Substitutions in a minibinder against a Corynebacterium Hint domain-containing protein

The target is a Hedgehog/Intein (Hint) domain-containing protein from Corynebacterium.

Target sequence: MDPSLHLRPLPTITTGPHPADIYATGTPLLIPLGAGVVTTIHQTTGNGSSTELTTDDLVTRDTTVGGLWADAALTMLATLGRLTAVHGTALRRRYLTDGLWEVGVIDDPFPAAGLIGHPLLIRPTLRILQDTPQVSVTAGGRLLVLEDDAPPPSLDRVLAGETCSPVLTLTDGALQ

Starting binder sequence: SSRNLRLFAVVKERDPETGDLVVNVFFFESDDDPVNVTVLLRDGEVIGIVVLSSDGVQPADYLSDDELEEVLRIVESA

A model of the two together, with the target as the first chain:
Amino acid sequence: MDPSLHLRPLPTITTGPHPADIYATGTPLLIPLGAGVVTTIHQTTGNGSSTELTTDDLVTRDTTVGGLWADAALTMLATLGRLTAVHGTALRRRYLTDGLWEVGVIDDPFPAAGLIGHPLLIRPTLRILQDTPQVSVTAGGRLLVLEDDAPPPSLDRVLAGETCSPVLTLTDGALQ
Amino acid sequence: SSRNLRLFAVVKERDPETGDLVVNVFFFESDDDPVNVTVLLRDGEVIGIVVLSSDGVQPADYLSDDELEEVLRIVESA
């Protein structure tokens, strides 16, 4: 299990390889999550930057896309467990406006959007957030939570034009 | 009554700030819900146990005595 792995959902399926990845010999790994959302798999390097994994990494690691996807999810769960054991919690809320807040992960070990990047993560994430089934992910890797008992906020104004996914409902390990 | 936890992964690491040993023991419950048991050790002694399940963050007594004994045995062998 590689502790540097994490998931990063994309708000749309319009993203191809980054310009820095144009010399990669493999195809980017895009894993459907449902509701038109995909996730990518990343590895944090020794200098703190991250690299998107491709089909070449499946060969190098002698694994499948499903195996690598699960490994990333388990690594993230292990980090959440560690943060909870050490700090008493792994997640925090930061309100952006009434009825809209952003999930923070203590110590910022991976983009918070990754918390919905695998069925193994969705159920624990839902329970850690406790009562908030509606979310949106942003191009910057943020996880936004929309509260049911408030008017829907204007995401364009709050996010300063950052691309975000449609509102997704988290249910029993799935997106809708 | 008793659930059937099936072990599927163990992840061992060091906390970068404290140097404590952190062992994550991953199970599936009977319907494929993950249960992550995090055991924190200092100098070979258990100093904390937290469970992350589909029911949220839970203390060690979320586990039955038999389940906790199995976790501690796994941690000892990890």

Every structure and every effect on binding described here comes from computation, not from experiment.

1. Problem: The binder's F27, on strand 2, has no steady contact with the target. Characterise the predicted effect of F27→E on binding. Solution: Strongly unfavourable. The candidate cannot be placed on the target with confidence. Side chains alternate along a strand, and the neighbouring F26 and F28 face the target, so F27 probably points into the binder's core, where a charge would be costly. The starting design remains the parent sequence, the one on which the next candidate is built.

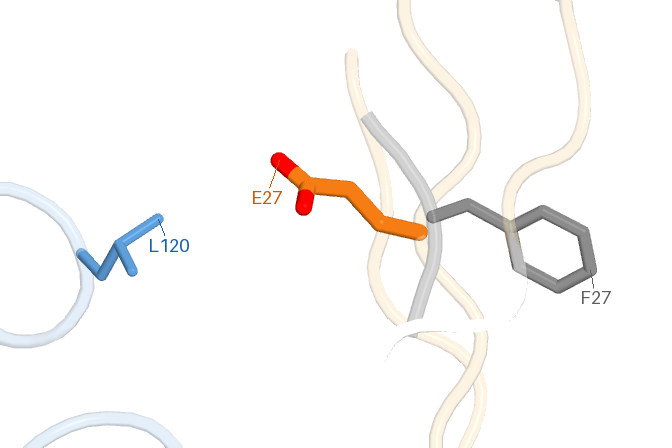
F27→E laid onto the earlier design's pose, with the old side chain in gray, the new one in orange and the target's L120 in blue. Here and below, any dashes link polar atoms that lie close in one sampled model; the description keeps to bonds found in a majority of the models.

2. Problem: The binder's L40, on strand 3, rests against the target's A85 and V86, while V57, in a loop, touches the target's T84. Does the pair L40→V and V57→L favour binding or disfavour it? Solution: It is predicted to disfavour it heavily, and no reliable pose emerges. Valine may be too short at 40, or leucine too long at 57, but the two effects cannot be separated.

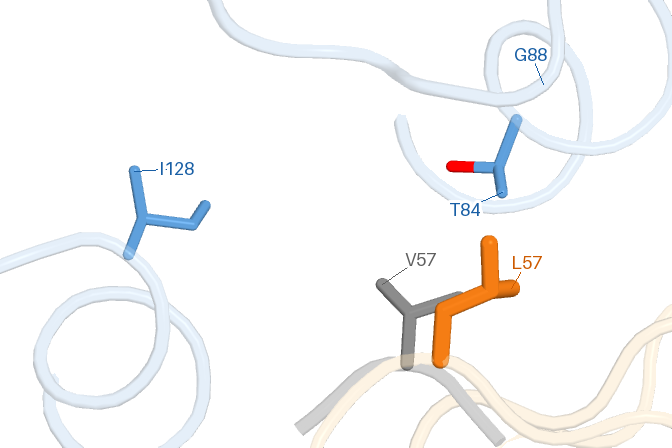
V57→L, shown with the target's T84, G88 and I128.

3. Problem: The binder's V23, on strand 2, makes no lasting contact with the target. What happens to binding in the V23→I candidate? Solution: It is predicted to go up. I23 does not engage the target either, so contacts do not explain the gain. Isoleucine keeps the branching that suits a strand, and its extra carbon may fill the binder's core better. This candidate becomes the parent sequence.

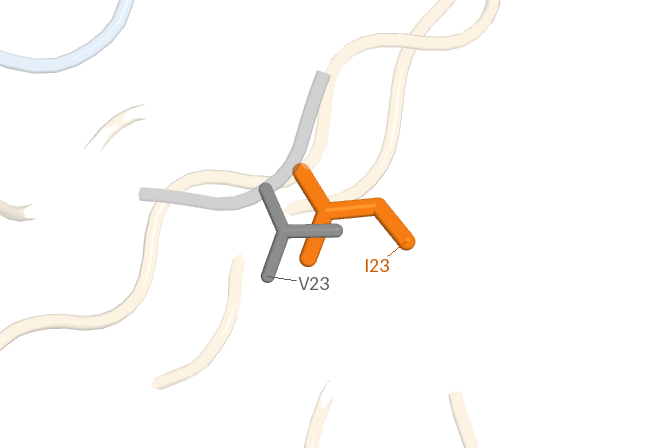
V23→I, with no target residue near enough to be drawn.

4. Problem: The binder's V50, on strand 4, lies against the target's T84 and A85. Does V50→Y bring about stronger binding than that of the parent sequence? Solution: No, predicted binding weakens sharply, and the arrangement of the complex becomes uncertain. These small helical residues probably sit close to the binder's sheet, leaving room for valine but not for an aromatic ring.

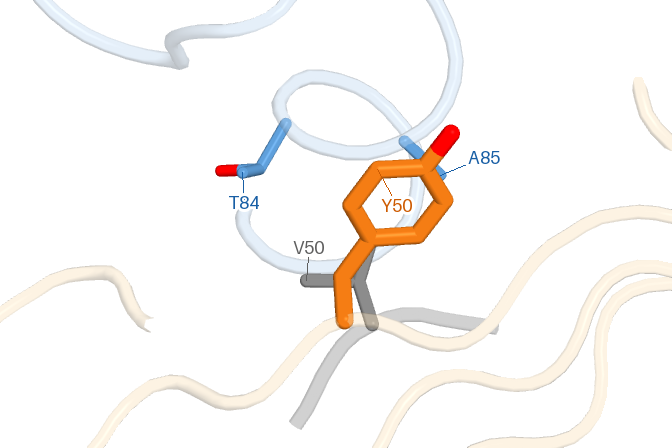
V50→Y, shown with the target's T84 and A85.

5. Problem: The binder's E13, on strand 1, forms a salt bridge with the target's R82, and V57 touches the target's T84. State how E13→D and V57→P together alter the interaction. Solution: The modelled interaction is enhanced. D13 gives up the salt bridge and only grazes the target's P3, while P57 keeps the contact with T84. The binder's D15 also loses its bridge to R82, which now meets the binder's P16, and the binder's L40 leaves the target's V86. Proline may stiffen the loop at 57, or the new fit around R82 may help; neither substitution can be credited alone. Both join I23 in the parent sequence.

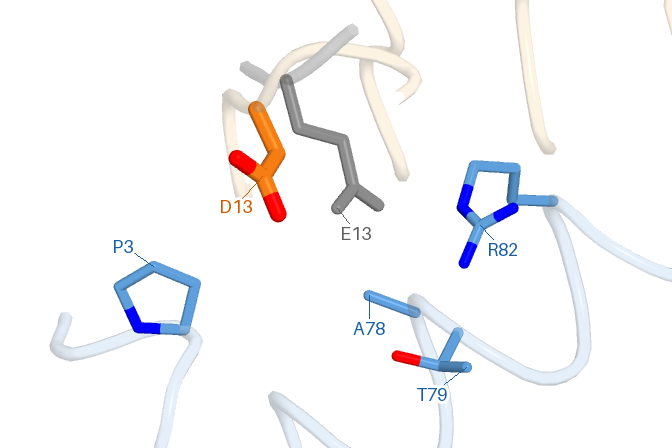
E13→D, shown with the target's P3, A78, T79 and R82.

6. Problem: In the new parent sequence, the binder's V50 still meets the target's T84 and A85. Is V50→Y expected to keep, gain or lose binding in this setting? Solution: It is expected to lose a great deal, again with no dependable pose. The same result in two backgrounds supports the inference that space here is tight.

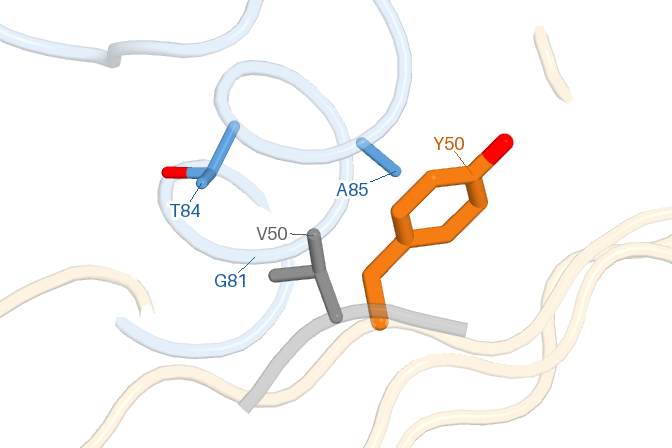
V50→Y, shown with the target's G81, T84 and A85.

7. Problem: The binder's N36, on strand 3, hydrogen-bonds to the backbone of the target's L77. Characterise the predicted effect of N36→V. Solution: Very unfavourable. V36 still touches L77 but cannot form the hydrogen bond. The binder's T38 and L40 gain contacts with the target's A85 and V86 respectively, while the binder's P16 loses the target's R82. The amide probably fixes the sheet at a precise point on the helix, a job that nonpolar contact does not replace.

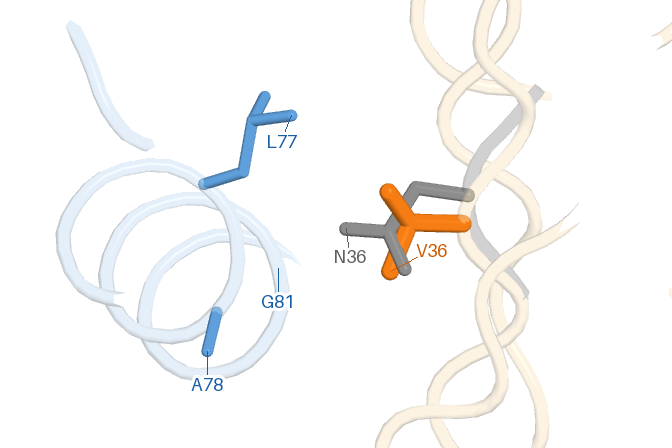
N36→V, shown with the target's L77, A78 and G81.

8. Problem: The binder's D13 only brushes the target's P3. Does D13→Y favour binding or disfavour it? Solution: The prediction strongly disfavours it, and gives no trustworthy placement. Both acidic residues seen at 13 allow a complex, so a negative charge near the target's R82 may matter even without a salt bridge. Alternatively, tyrosine may simply be too large.

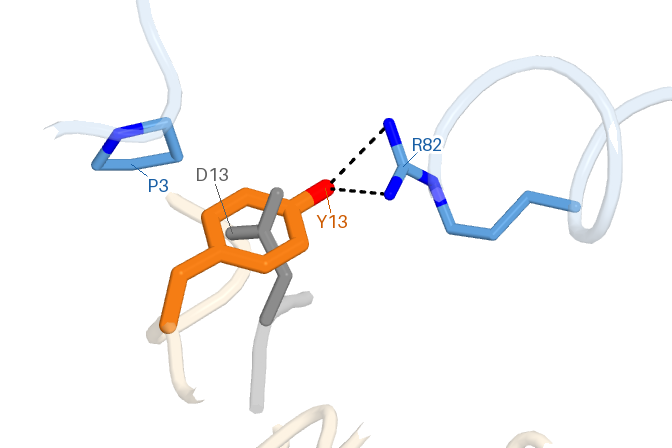
D13→Y, shown with the target's P3 and R82.

9. Problem: The binder's N24, on strand 2, sits against the target's A78. What happens to binding in the N24→L candidate? Solution: It likely falls steeply, as the model finds no convincing complex. In the starting design N24 also hydrogen-bonds to the backbone of A78, which suggests that a compact polar group suits this spot. Leucine is bulkier and offers that backbone no partner.

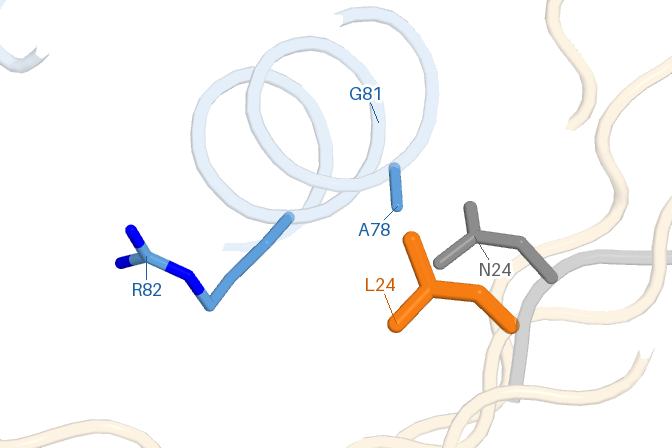
N24→L, shown with the target's A78, G81 and R82.

10. Problem: The binder's D31 lies in a loop and has no regular contact with the target. Does D31→E bring about stronger binding than that of the parent sequence? Solution: No, predicted binding roughly matches it. E31 also stays clear of the target, and lengthening a probably exposed side chain while keeping its charge would be expected to do little. The parent sequence keeps D31.

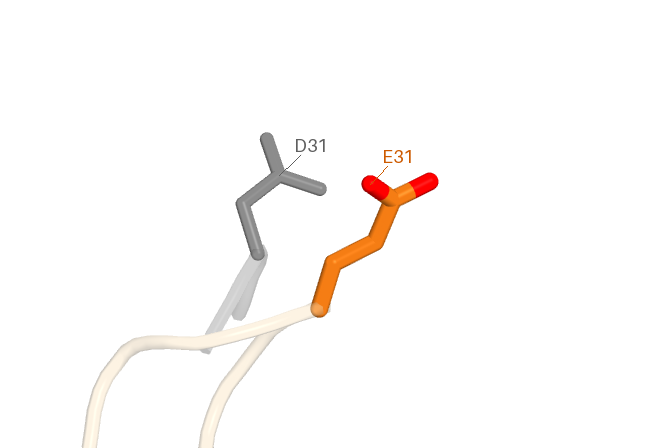
D31→E, with no target residue within drawing range.

11. Problem: The binder's D20, on strand 2, has no steady target contact, and D33, on strand 3, lightly touches the target's R123. State how D20→T and D33→E together alter the interaction. Solution: The computed interaction is greatly diminished, with the binder's position left in doubt. D20 may support the nearby turn, or glutamate may overreach at R123. Either substitution, or both, could be responsible.

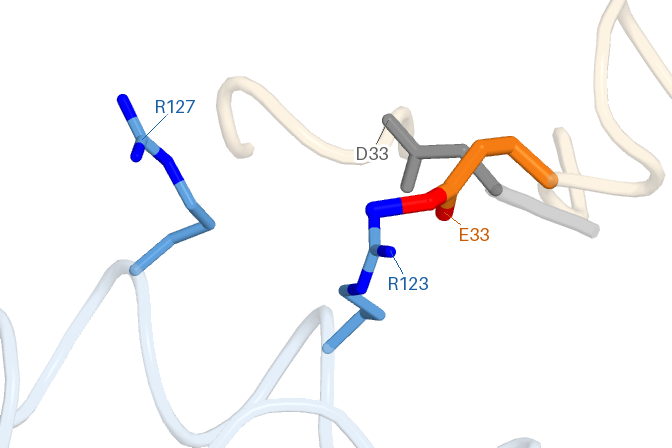
D33→E, shown with the target's R123 and R127.

12. Problem: The binder's V11, on strand 1, contacts the target's M1 and A78. Is the V11→F candidate expected to keep, gain or lose binding? Solution: It is likely to keep about the same binding. F11 holds on to M1 and trades A78 for the target's L74. The binder's D15 regains its salt bridge with the target's R82, and the binder's S54 settles against the target's R123. However, the binder's P57 leaves the target's T84, and the binder's E17 nears the target's like-charged D107. There seems to be room for a ring, but gains and losses may cancel. The parent sequence is unchanged.

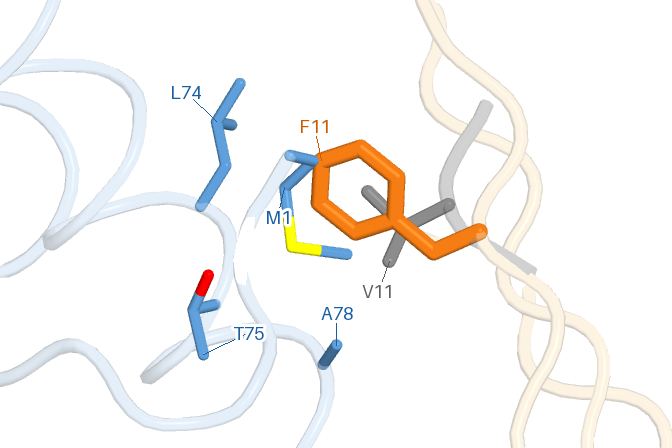
V11→F, shown with the target's M1, L74, T75 and A78.

13. Problem: The binder's P16, in a loop, leans on the target's R82. Characterise the predicted effect of P16→I. Solution: Markedly unfavourable. I16 keeps no steady hold on the target. The binder's D15 bridges to R82, but its V11 loses the target's A78, and its P57 shifts from the target's T84 to I128. Proline restricts the backbone and probably shapes this loop to meet the arginine.

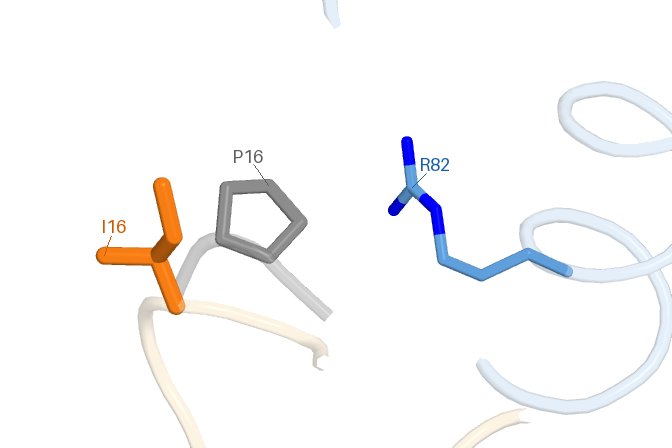
P16→I, shown with the target's R82.

14. Problem: On the binder's strand 2, F27 has no steady target contact, while F28 lies against the target's L120. Does combining F27→E with F28→R favour binding or disfavour it? Solution: It is predicted to disfavour it severely, leaving no credible pose. Arginine would be a poor partner for leucine, but F27→E alone already has a similar effect, so this candidate says little about position 28.

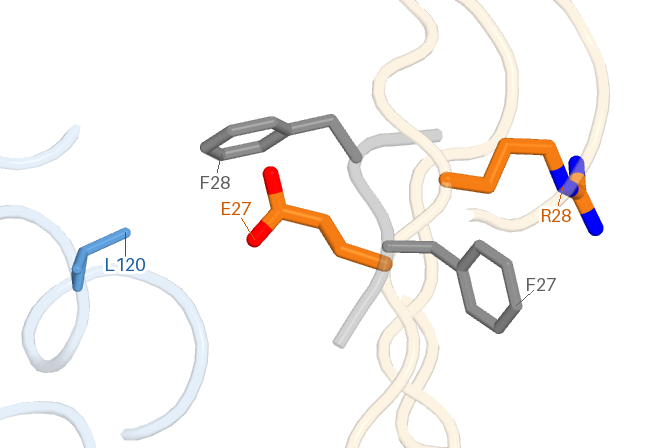
F27→E and F28→R laid onto the earlier design's pose, with the target's L120.

15. Problem: The binder's S54, in a loop, hydrogen-bonds through its backbone to the target's R127. What happens to binding in the S54→E candidate? Solution: It likely goes down. E54 only skims the target's R123 and R127, and the binder's F28 loses the target's L120. An acid beside two arginines looks attractive, yet no salt bridge forms. The small serine probably lets the loop approach more closely.

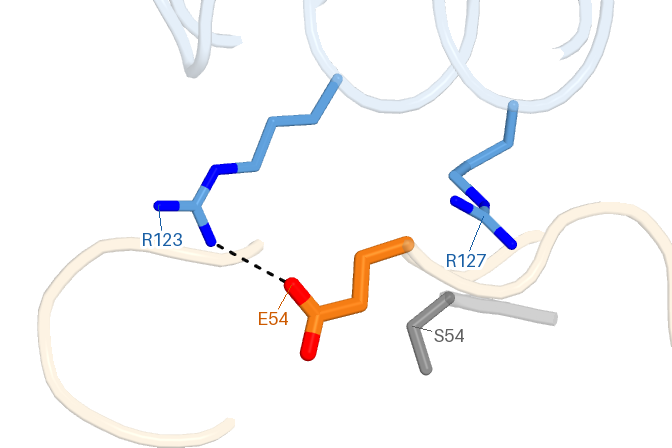
S54→E, shown with the target's R123 and R127.

16. Problem: The binder's V22, on strand 2, rests against the target's R82. Does V22→Q bring about stronger binding than that of the parent sequence? Solution: No, computed binding is much weaker. Q22 still touches R82 and adds a hydrogen bond to the backbone of the target's A78, but the binder's V11 loses A78 and its P16 loses R82. The longer polar side chain seems to displace its neighbours, costing more than the new bond returns.

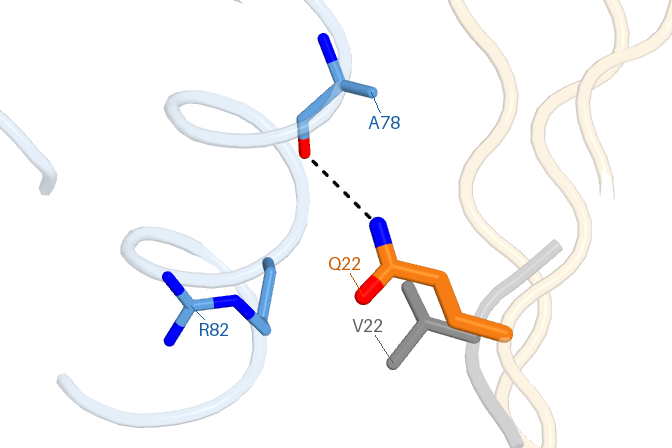
V22→Q, shown with the target's A78 and R82.

17. Problem: The binder's P16 is in contact with the target's R82. State how P16→L alters the interaction. Solution: The predicted interaction is much diminished. L16 has no lasting target contact, and no other contact is gained or lost. Since leucine fares as isoleucine does, the position probably depends on proline's ring and backbone shape more than on hydrophobicity.

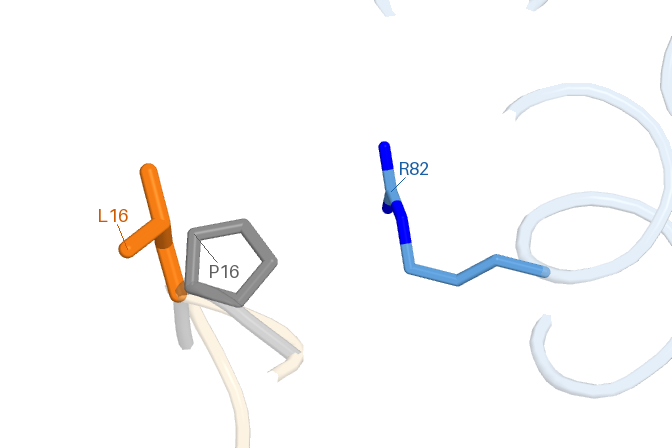
P16→L, shown with the target's R82.

18. Problem: The binder's V11 touches the target's M1 and A78. Is the V11→K candidate expected to keep, gain or lose binding? Solution: It is likely to gain. K11 lies along the target's L74 and T75 instead, presumably using the nonpolar part of its side chain. Phenylalanine also reaches L74 without a net benefit, so the difference may lie in lysine's flexibility, its contact with T75 or its charge. The target's D71 is nearby, though no salt bridge is seen. The substitution is kept.

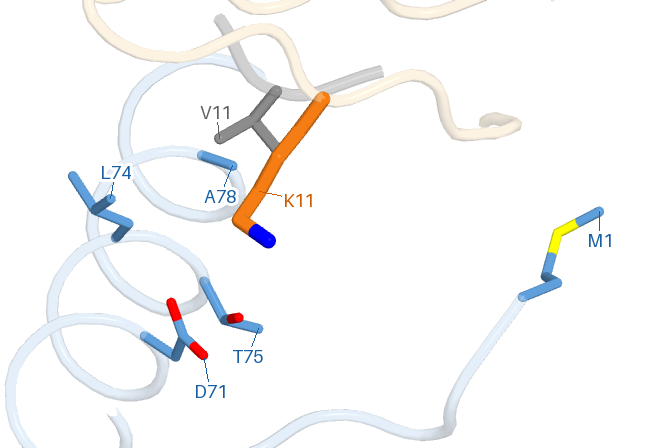
V11→K, shown with the target's M1, D71, L74, T75 and A78.

This last candidate is the best overall, carrying V11→K, E13→D, V23→I and V57→P. Its modelled interface is confident, and its predicted binding is far better than that of the starting design.

Final binder sequence: SSRNLRLFAVKKDRDPETGDLVINVFFFESDDDPVNVTVLLRDGEVIGIVVLSSDGPQPADYLSDDELEEVLRIVESA

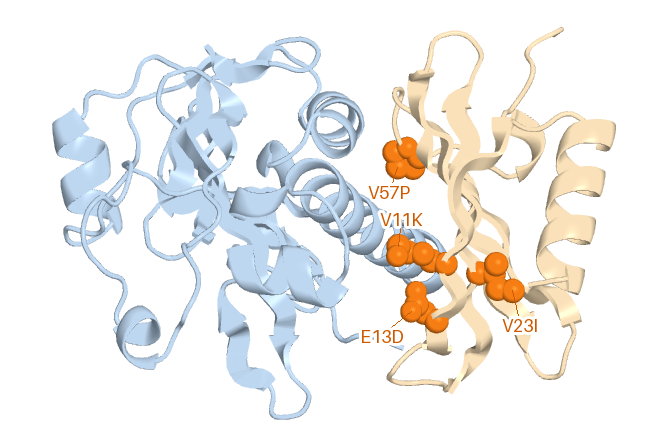
The final complex, with the target in pale blue, the binder in pale orange and the side chains that differ from the start as orange spheres.

The predictions favour a binder sheet laid closely over the target's helical surface, from L74 to A85 and from L120 to P124. In the final model, the binder's F8 and F26 cover the target's L74, with F26 also reaching L77 and A78. The binder's T38, L40, V50 and P57 follow the target's G81, T84 and A85, while its P34 and L52 meet the target's L120 and P124. Most of these binder positions are not tested singly, but position 50 prefers compact valine to tyrosine.

Among the polar contacts, the predictions favour asparagine at binder position 36, bonded to the backbone of the target's L77, and at 24, against the target's A78. The target's R82 is best met by the binder's P16 and V22, with D15 alongside and an acidic residue at 13. Near the target's R123, the binder's D33 supplies a salt bridge and position 54 prefers serine to glutamate. Position 11 accepts varied side chains, with lysine the best of those tried.

The predictions argue against tyrosine at binder positions 13 and 50, aliphatic replacements for N24, N36 or P16, and a hydrogen bond from position 22 that comes at the expense of neighbouring contacts. They also favour keeping the binder's probable core hydrophobic, with isoleucine at 23 and phenylalanine at 27, although neither has steady contact with the target.